Side-chain swaps in an antibody Fv against a PH domain-containing protein

The surface this Fv covers is a patch of beta strands carrying leucines, tyrosines and a lysine, bordered by loops, one of them with two consecutive prolines. It belongs to a PH domain-containing protein from Neognathae. Every structure here is a computer model, and every effect on binding is predicted from such models, not measured.

Target sequence: MEKKTILEELLLKKSQQKKKISPINYKKRLFVLTKANLSYYEYDKGKKGSKRGSIEIEKIRCVETVNLEESTPPARQYPFQIVYKGGLLYVYATSEESRERWLAALHKGNTIPLCTKIFK

Starting Fv: VH: QITLKESGPTLVKPTQTLTLTCTFSGFSLNKSGLYVSWIRQPPGKALEWLASINHKGRTSNNPSLKSRLTVTKDTSKNQVVLTMTNMDPVDTATYYCARLVKLEKFSYGMDVWGQGTLVTVSS VL: DIQMTQSPSSLSTSVGDRVTITCRASQGIIDDLAWYQQKPGKAPKLLIYAADSLQSGVASRFSGSGSGTDFTFTISSLQPEDVATYFCQQSFDYPFTFGQGTKLEIK

Predicted starting complex, target first:
């Protein structure tokens, strides 16, 4: 039951480590959501590869959309972030509809609040 | 069947403003993941991307051309319009419009191009 | 801006030969690279996207490989109708940029 895939999609993941001049590091990852975990895998030639990370759903604090930067190319038009204990995942969906599906699955399906409505 | 066609003047004098219309059929610019792009090619030279416009009318312009470019759309007519100010002989090129679309593997490509229109800038 | 450098600038070879064209990006672009074919007086035609994916309706003799900065385009067995100029293009960041092209001819 908890291992059943709720949502699975190739997303673009932004590296958290940037330097002033260094190129921002991006990776295309297959994201897989279950009731217990949000996991992401290498994706090569249409195949799911090795697991690159996993976050327990219970450790996710909130989700939110993120504002676009100027002159944003098509692949980076639909950002959202997932805030969890220990960091955040900054990702881009393939479309507005895809982003809405991910937010709905995380928010309604796993009771994760929207970041704009959290007070601690 | 998806097609795009460029229309507008083929001869422009230096300093004049160029206006080109891209008329397309077989798709509408009405959802995320779809763009219309303008690209030019000077005779015998490499292609140069000029601008793209999305389904909401948001544009991105090549910074090398600064504020010379304006791109607008009329979704009801399936048209995108390029305006380029202060034309110079170095702007002589074949101008194309193309559909930029989301493809597999989280990628984008210009999958259908218009036939192009040669614009000559000469006194 | 991300510069795309193609090699060679021109190539003359025989029907049936294997053709290899390379494209180098001035910074990493993951696999956001496309290859286009342009015949004289015609618009470019998309052949390869995402570095290695064949566009629908394109002959299987065309292929691509690479990631990061170094990319290769291959025609496994050159046909007469393949006489054209070939361009790579990155879609990783604006402005989109094209290679200068490789003119392919038959001896």
């Amino acid at each position: 039951m908890e291992k059943k895939t709720i949502l699975e999609e190739l997303l673009l993941k932004k590296s958290q480590q940037k330097k002033k001049i260094s190129p921002i590091n991006y990776k295309k990852r297959l994201f897989v959501l279950t009731k217990a975990n949000l996991s992401y895998y290498e994706y090569d030639k249409g195949k799911k590869g090795s697991k690159r990370g996993s976050i327990e759903i219970e450790k996710i604090r909130c989700v939110e959309t993120v504002n676009l930067e100027e002159s944003t190319p098509p692949a980076r038009q639909y950002p959202f972030q997932i805030v969890y204990k220990g960091g955040l995942l900054y990702v881009y969906a393939t479309s507005e509809e895809s982003r809405e599906r991910w937010l709905a699955a995380l928010h309604k399906g796993n009771t994760i609040p929207l970041c704009t409505k959290i007070f601690k | 069947q998806i097609t795009l066609k460029e229309s507008g003047p083929t001869l422009v004098k230096p300093t004049q403003t160029l206006t080109l219309t891209c008329t397309f059929s077989g798709f509408s610019l009405n959802k995320s993941g779809l763009y219309v792009s303008w690209i030019r090619q000077p005779p015998g030279k490499a292609l140069e991307w000029l601008a793209s416009i999305n389904h909401k009318g948001r544009t991105s312009n090549n910074p090398s051309l600064k504020s010379r470019l304006t791109v607008t759309k009329d979704t009801s007519k399936n048209q995108v319009v390029l305006t380029m100010t202060n034309m110079d002989p170095v702007d002589t090129a074949t101008y194309y419009c193309a559909r930029l679309v989301k493809l597999e593997k989280f990628s984008y490509g210009m999958d259908v191009w218009g036939q192009g229109t040669l614009v000559t800038v000469s006194s | 801006d991300i510069q795309m450098t193609q090699s060679p600038s021109s190539l003359s070879t025989s029907v049936g030969d294997r053709v290899t064209i390379t494209c180098r990006a001035s910074q990493g672009i993951i696999d956001d690279l496309a290859w286009y074919q342009q015949k004289p007086g015609k618009a470019p035609k998309l052949l390869i996207y995402a570095a290695d994916s064949l566009q629908s309706g394109v002959a299987s003799r065309f292929s691509g490989s690479g990631s990061g900065t170094d990319f290769t385009f291959t025609i496994s067995s050159l046909q007469p109708e393949d006489v054209a100029t070939y361009f790579c293009q990155q879609s990783f960041d604006y402005p989109f940029t094209f290679g200068q092209g490789t003119k392919l001819e038959i001896k």

Binder residues are marked HC (heavy chain) or LC (light chain), and numbering is sequential along each chain, not by an antibody scheme.

The first mutant is LC p.Asp52Glu, in CDR-L2, where the aspartate only grazes target Lys45. Its bond with the target is predicted to be about as strong as that of the starting design, which remains the running best. The longer glutamate forms a salt bridge with target Lys45, but the cost of ordering a flexible side chain may cancel the gain.

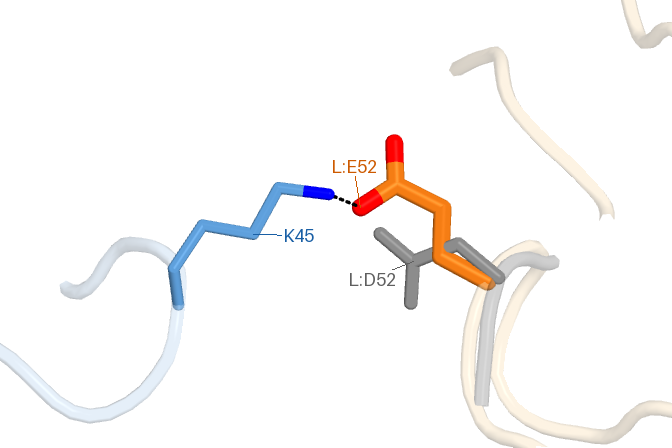
LC p.Asp52Glu beside target Lys45, with the old side chain gray, the new one orange and the target blue. Throughout, dashed lines are the polar contacts of just the one model drawn; the discussion ignores those that don't recur across predictions.

HC p.Leu34Val changes a CDR-H1 residue with no stable target contact. This mutant is predicted to bind much like the running best and is not kept. Valine makes no lasting contact either, and a hydrogen bond from HC Lys102 to target Thr94 disappears at no evident cost.

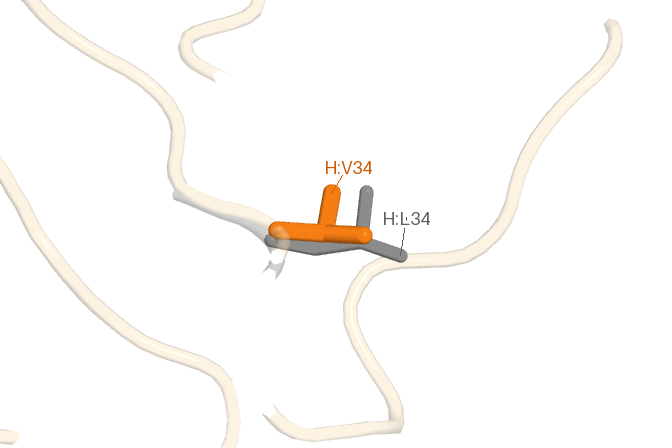
HC p.Leu34Val, with no target residue near enough to draw.

Next comes LC p.Asp93Gly, in CDR-L3, where the aspartate forms a salt bridge with target Arg76. Predicted binding is diminished. Glycine only brushes target Pro73 and Arg76, and although LC Tyr94 picks up target Ser71, that apparently cannot replace the charge pair.

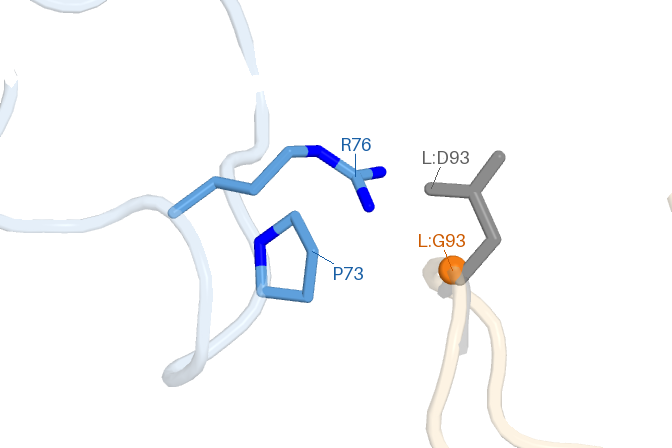
LC p.Asp93Gly with target Pro73 and Arg76.

LC p.Asp93Leu replaces the same partner of target Arg76 with a hydrophobic side chain of similar shape. The modelled bond with the target is far weaker than in the running best. The complex has no reliable modelled arrangement, so contacts cannot explain the size of the drop.

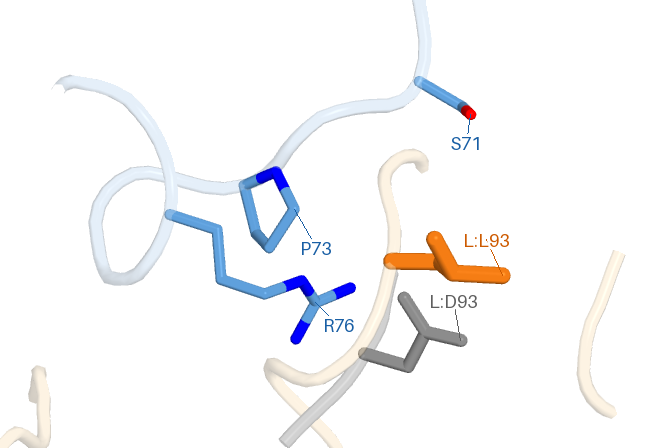
LC p.Asp93Leu with target Ser71, Pro73 and Arg76.

HC p.Ser107Glu alters a CDR-H3 serine that just reaches target Lys28. This mutant is predicted to be a stronger binder and becomes the running best. The glutamate forms a salt bridge with that lysine, the likely source of the gain. Nearby, HC Lys105 gives up its backbone hydrogen bond to target Lys28 and settles against target Leu10 and Thr94.

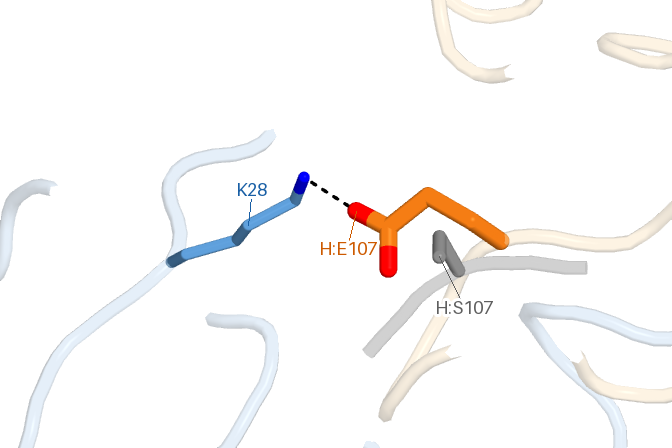
HC p.Ser107Glu with target Lys28.

Now take HC p.Phe106Val/p.Tyr108Trp, both in CDR-H3. The phenylalanine nestles among target Leu10, Leu11, Leu12, Lys28, Tyr92, Ala93 and Thr94, while the tyrosine lies on target Pro74 and Ala75. Computed binding is greatly diminished. Tryptophan keeps the tyrosine's partners, but valine reaches only target Leu10 and Lys28. Underfilling this largely hydrophobic site is the probable cause, though the two swaps are not tested separately.

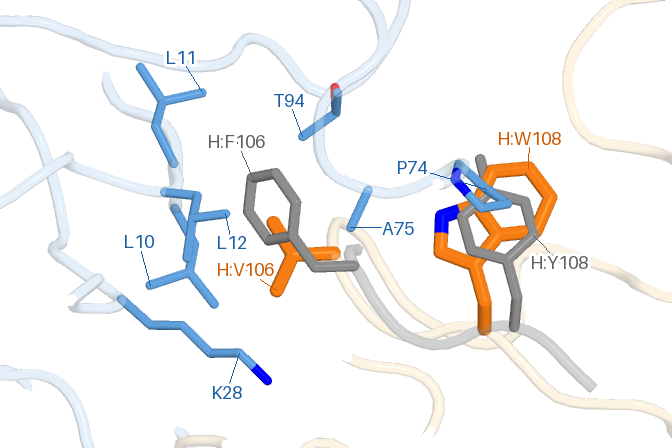
HC p.Phe106Val/p.Tyr108Trp with target Leu10, Leu11, Leu12, Lys28, Pro74, Ala75 and Thr94.

HC p.Lys105Asn replaces the CDR-H3 lysine resting on target Leu10 and Thr94. The bond with the target is predicted to be far weaker than in the running best. Asparagine hydrogen-bonds to target Tyr40, and the Fv shifts on the target, so the loss may reflect a disturbance well beyond one side chain.

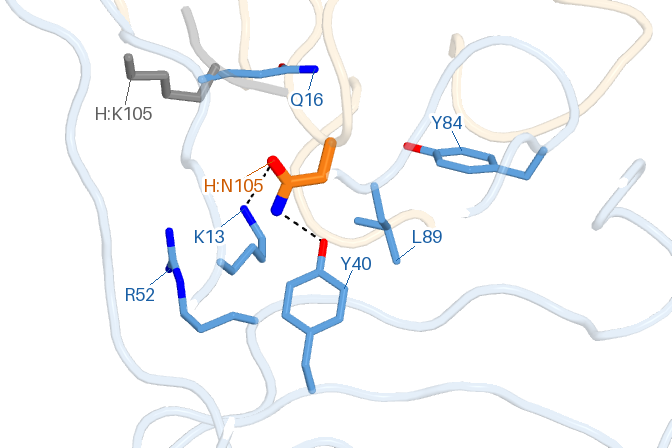
HC p.Lys105Asn, with the old binder overlaid on the new pose, near target Lys13, Gln16, Tyr40, Arg52, Tyr84 and Leu89.

HC p.Lys105Asp/p.Glu107Ser changes that same lysine on target Leu10 and Thr94 and returns the glutamate paired with target Lys28 to serine. This mutant is expected to be a stronger binder and takes over as the running best. Aspartate sits against target Thr94 and hydrogen-bonds to it, while serine has no persistent contact. Since HC Asp105 is now the only difference from the start, it accounts for the gain over that design. A short acidic side chain plausibly suits a spot beside a threonine and near target Lys28.

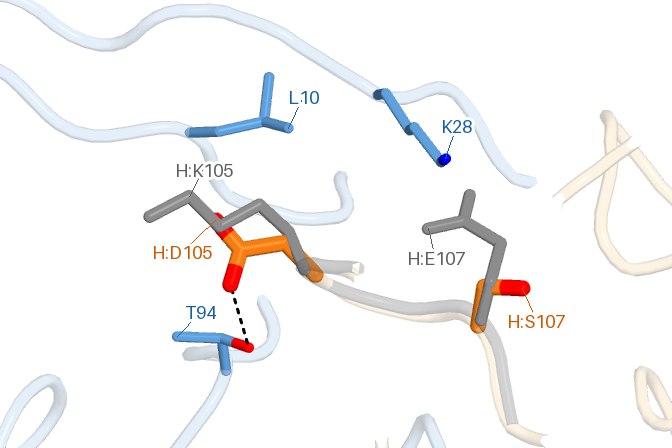
HC p.Lys105Asp/p.Glu107Ser with target Leu10, Lys28 and Thr94.

Consider LC p.Asp93Val, which puts a branched hydrophobe in place of the aspartate paired with target Arg76. Predicted binding falls. Valine only skims target Ser71, Pro73 and Arg76, and a new backbone hydrogen bond between LC Tyr94 and target Ser71 does not rescue it. Glycine, leucine and valine all lack the negative charge, which is probably what matters here.

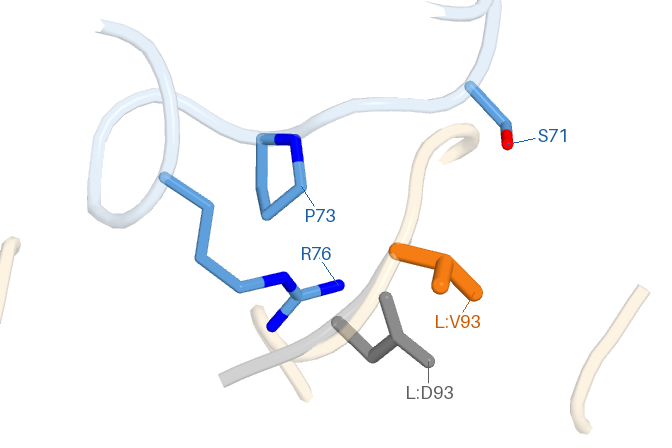
LC p.Asp93Val with target Ser71, Pro73 and Arg76.

HC p.Phe106Tyr adds a hydroxyl to the ring lodged among target Leu10 to Leu12, Lys28 and Tyr92 to Thr94. The computed bond with the target is weaker than in the running best. Tyrosine hydrogen-bonds to the backbone of target Leu10, Tyr92 and Thr94 but loses the packing against target Lys28 and Tyr92. Burying a hydroxyl means stripping off its water, and the new bonds may not repay that along with the altered fit.

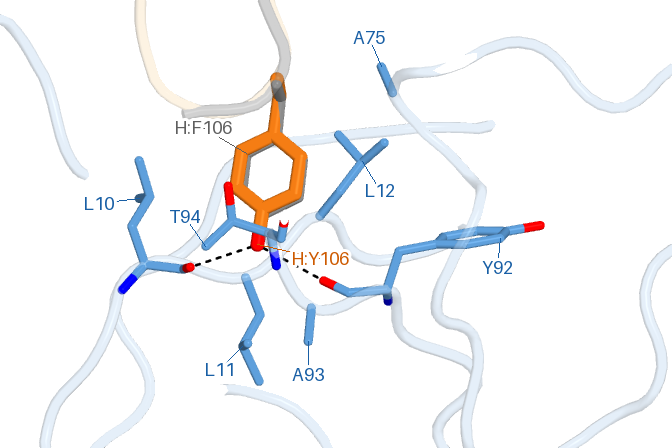
HC p.Phe106Tyr with target Leu10, Leu11, Leu12, Ala75, Tyr92, Ala93 and Thr94.

HC p.Tyr35Leu replaces a CDR-H1 ring that leans on target Pro74. This mutant is predicted to be a weaker binder than the running best. Leucine still touches the proline, so the contacts alone do not explain it. Aromatic faces stack well on proline rings, and an aliphatic chain may be a poorer substitute.

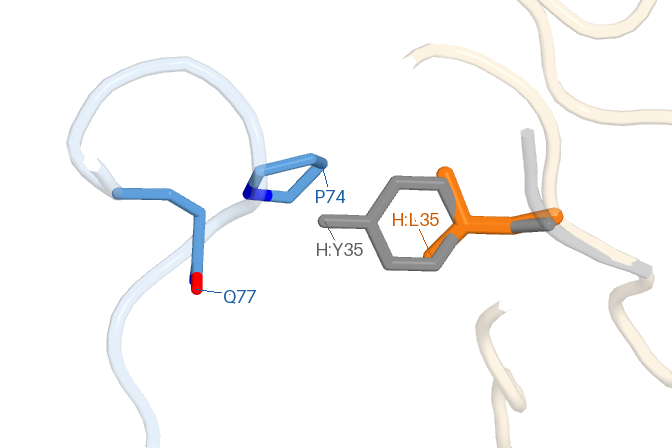
HC p.Tyr35Leu with target Pro74 and Gln77.

In HC p.Arg58Tyr/p.Lys102Pro, the outgoing CDR-H2 arginine lightly touches target Leu68, Glu69 and Gln77, and the CDR-H3 lysine hydrogen-bonds to the side chain and backbone of target Thr94. Modelled binding is diminished. Neither new residue keeps hold of the target, and HC Asp105 loses its hydrogen bond to target Thr94 while gaining contact with target Leu10. The lost bonds are a plausible cause, but neither swap can be blamed alone.

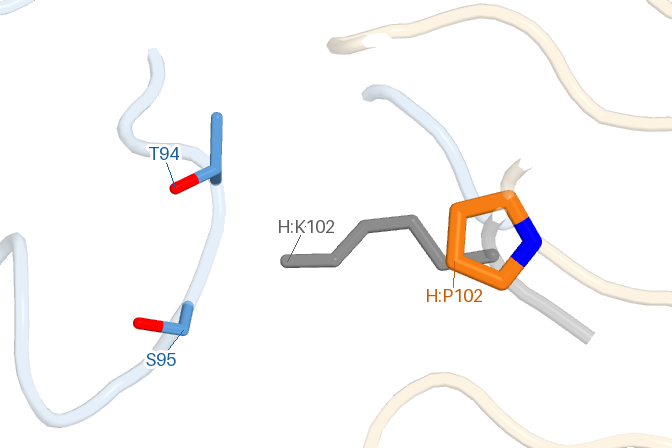
HC p.Lys102Pro with target Thr94 and Ser95.

LC p.Asp32Phe is in CDR-L1. This aspartate pairs with target Lys28 in the starting model but only grazes target Ala75 in the running best. The predicted bond with the target is stronger, and the swap is carried forward. The ring lies against target Leu12, Lys28 and Ala75. Elsewhere, HC Lys66 gains a salt bridge with target Glu70, while HC Lys102 and HC Asp105 lose their hydrogen bonds to the side chain of target Thr94. Covering nonpolar surface likely pays better than keeping an underused charge.

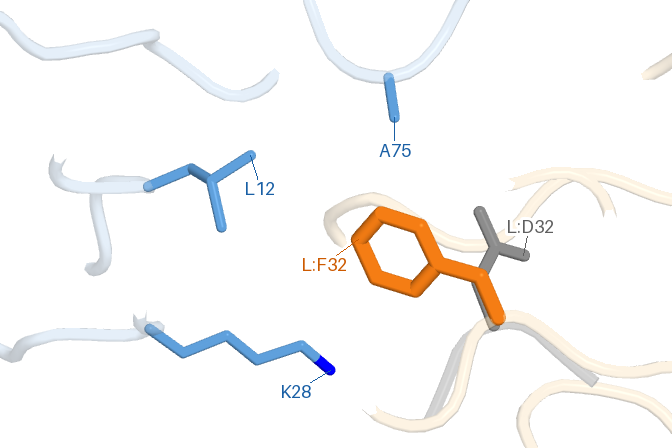
LC p.Asp32Phe with target Leu12, Lys28 and Ala75.

LC p.Tyr94Pro changes the CDR-L3 tyrosine that runs along the target loop from Ser71 to Pro74. This mutant is expected to bind more weakly than the running best. Proline reaches only target Ser71 and Pro73, LC Phe96 slips from target Pro74 to Pro73, and LC Phe32 loses target Leu12. The small, rigid residue probably covers too little and may reshape its own loop.

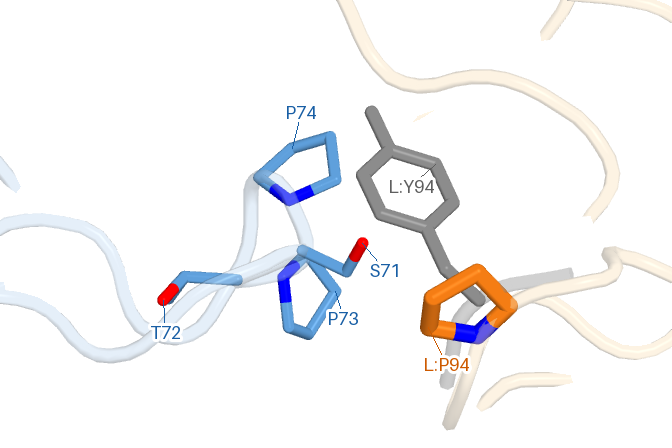
LC p.Tyr94Pro with target Ser71, Thr72, Pro73 and Pro74.

Here HC p.Tyr35Arg/p.Phe106Leu is examined, replacing both the ring on target Pro74 and the ring in the site around target Leu10 to Leu12. Predicted binding is sharply diminished. Arginine stays on the proline and hydrogen-bonds to target Gln77 and Tyr78. Leucine gains a backbone hydrogen bond to target Lys28 but loses target Leu10, Ala75, Tyr92 and Ala93. New polar contacts seemingly cannot make up for the two rings, though each swap's share is unknown.

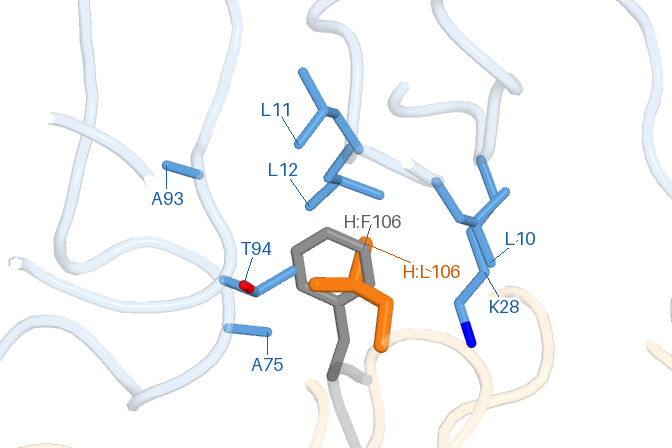
HC p.Phe106Leu with target Leu10, Leu11, Leu12, Lys28, Ala75, Ala93 and Thr94.

LC p.Phe92Tyr modifies a CDR-L3 residue whose ring rests on target Tyr26 and whose backbone hydrogen-bonds to target Arg76. The modelled bond with the target is about as strong as in the running best, so phenylalanine stays. Tyrosine makes the same contacts, suggesting that its hydroxyl is tolerated but has nothing to do.

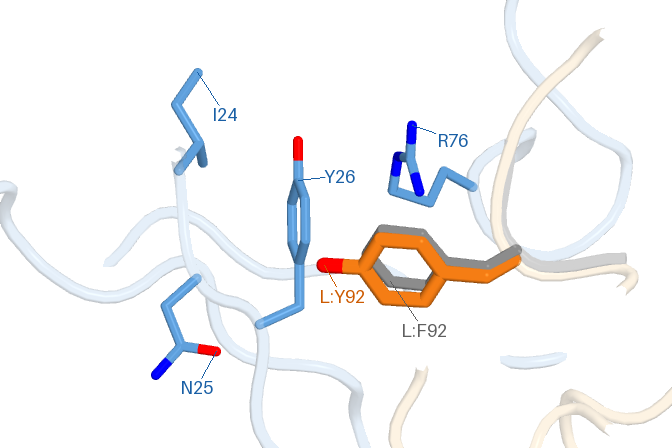
LC p.Phe92Tyr with target Ile24, Asn25, Tyr26 and Arg76.

The best design overall carries HC p.Lys105Asp and LC p.Asp32Phe, and it is predicted to bind far better than the start, with a confidently modelled interface.

Final Fv: VH: QITLKESGPTLVKPTQTLTLTCTFSGFSLNKSGLYVSWIRQPPGKALEWLASINHKGRTSNNPSLKSRLTVTKDTSKNQVVLTMTNMDPVDTATYYCARLVKLEDFSYGMDVWGQGTLVTVSS VL: DIQMTQSPSSLSTSVGDRVTITCRASQGIIDFLAWYQQKPGKAPKLLIYAADSLQSGVASRFSGSGSGTDFTFTISSLQPEDVATYFCQQSFDYPFTFGQGTKLEIK

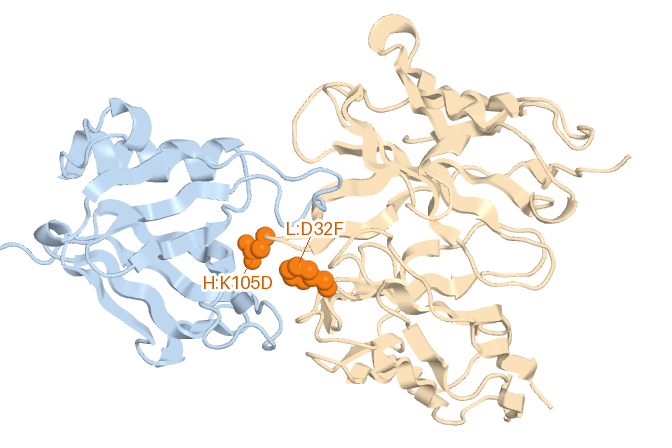
The final complex, with the target pale blue, the binder pale orange and the side chains of HC Asp105 and LC Phe32 as orange spheres.

For this target, the predictions favor an aromatic core. Phenylalanine at HC 106 fills the site formed by target Leu10 to Leu12 and Tyr92 to Thr94, and another at LC 32 extends the cover over target Leu12, Lys28 and Ala75. The target loop around Pro74 prefers rings at HC 35 and LC 94, with HC Tyr108 and LC Phe96 also in contact, while either phenylalanine or tyrosine serves at LC 92 against target Tyr26.

Around that core, the models favor aspartate at LC 93 facing target Arg76 and aspartate at HC 105 beside target Leu10. They also retain LC Asp31 and LC Asp52 against the target's lysines and HC Lys102 on the backbone of target Thr94. They argue against shrinking HC 106 or giving it a hydroxyl, removing the charge at LC 93, putting proline at LC 94, and generally trading aromatic packing for extra hydrogen bonds.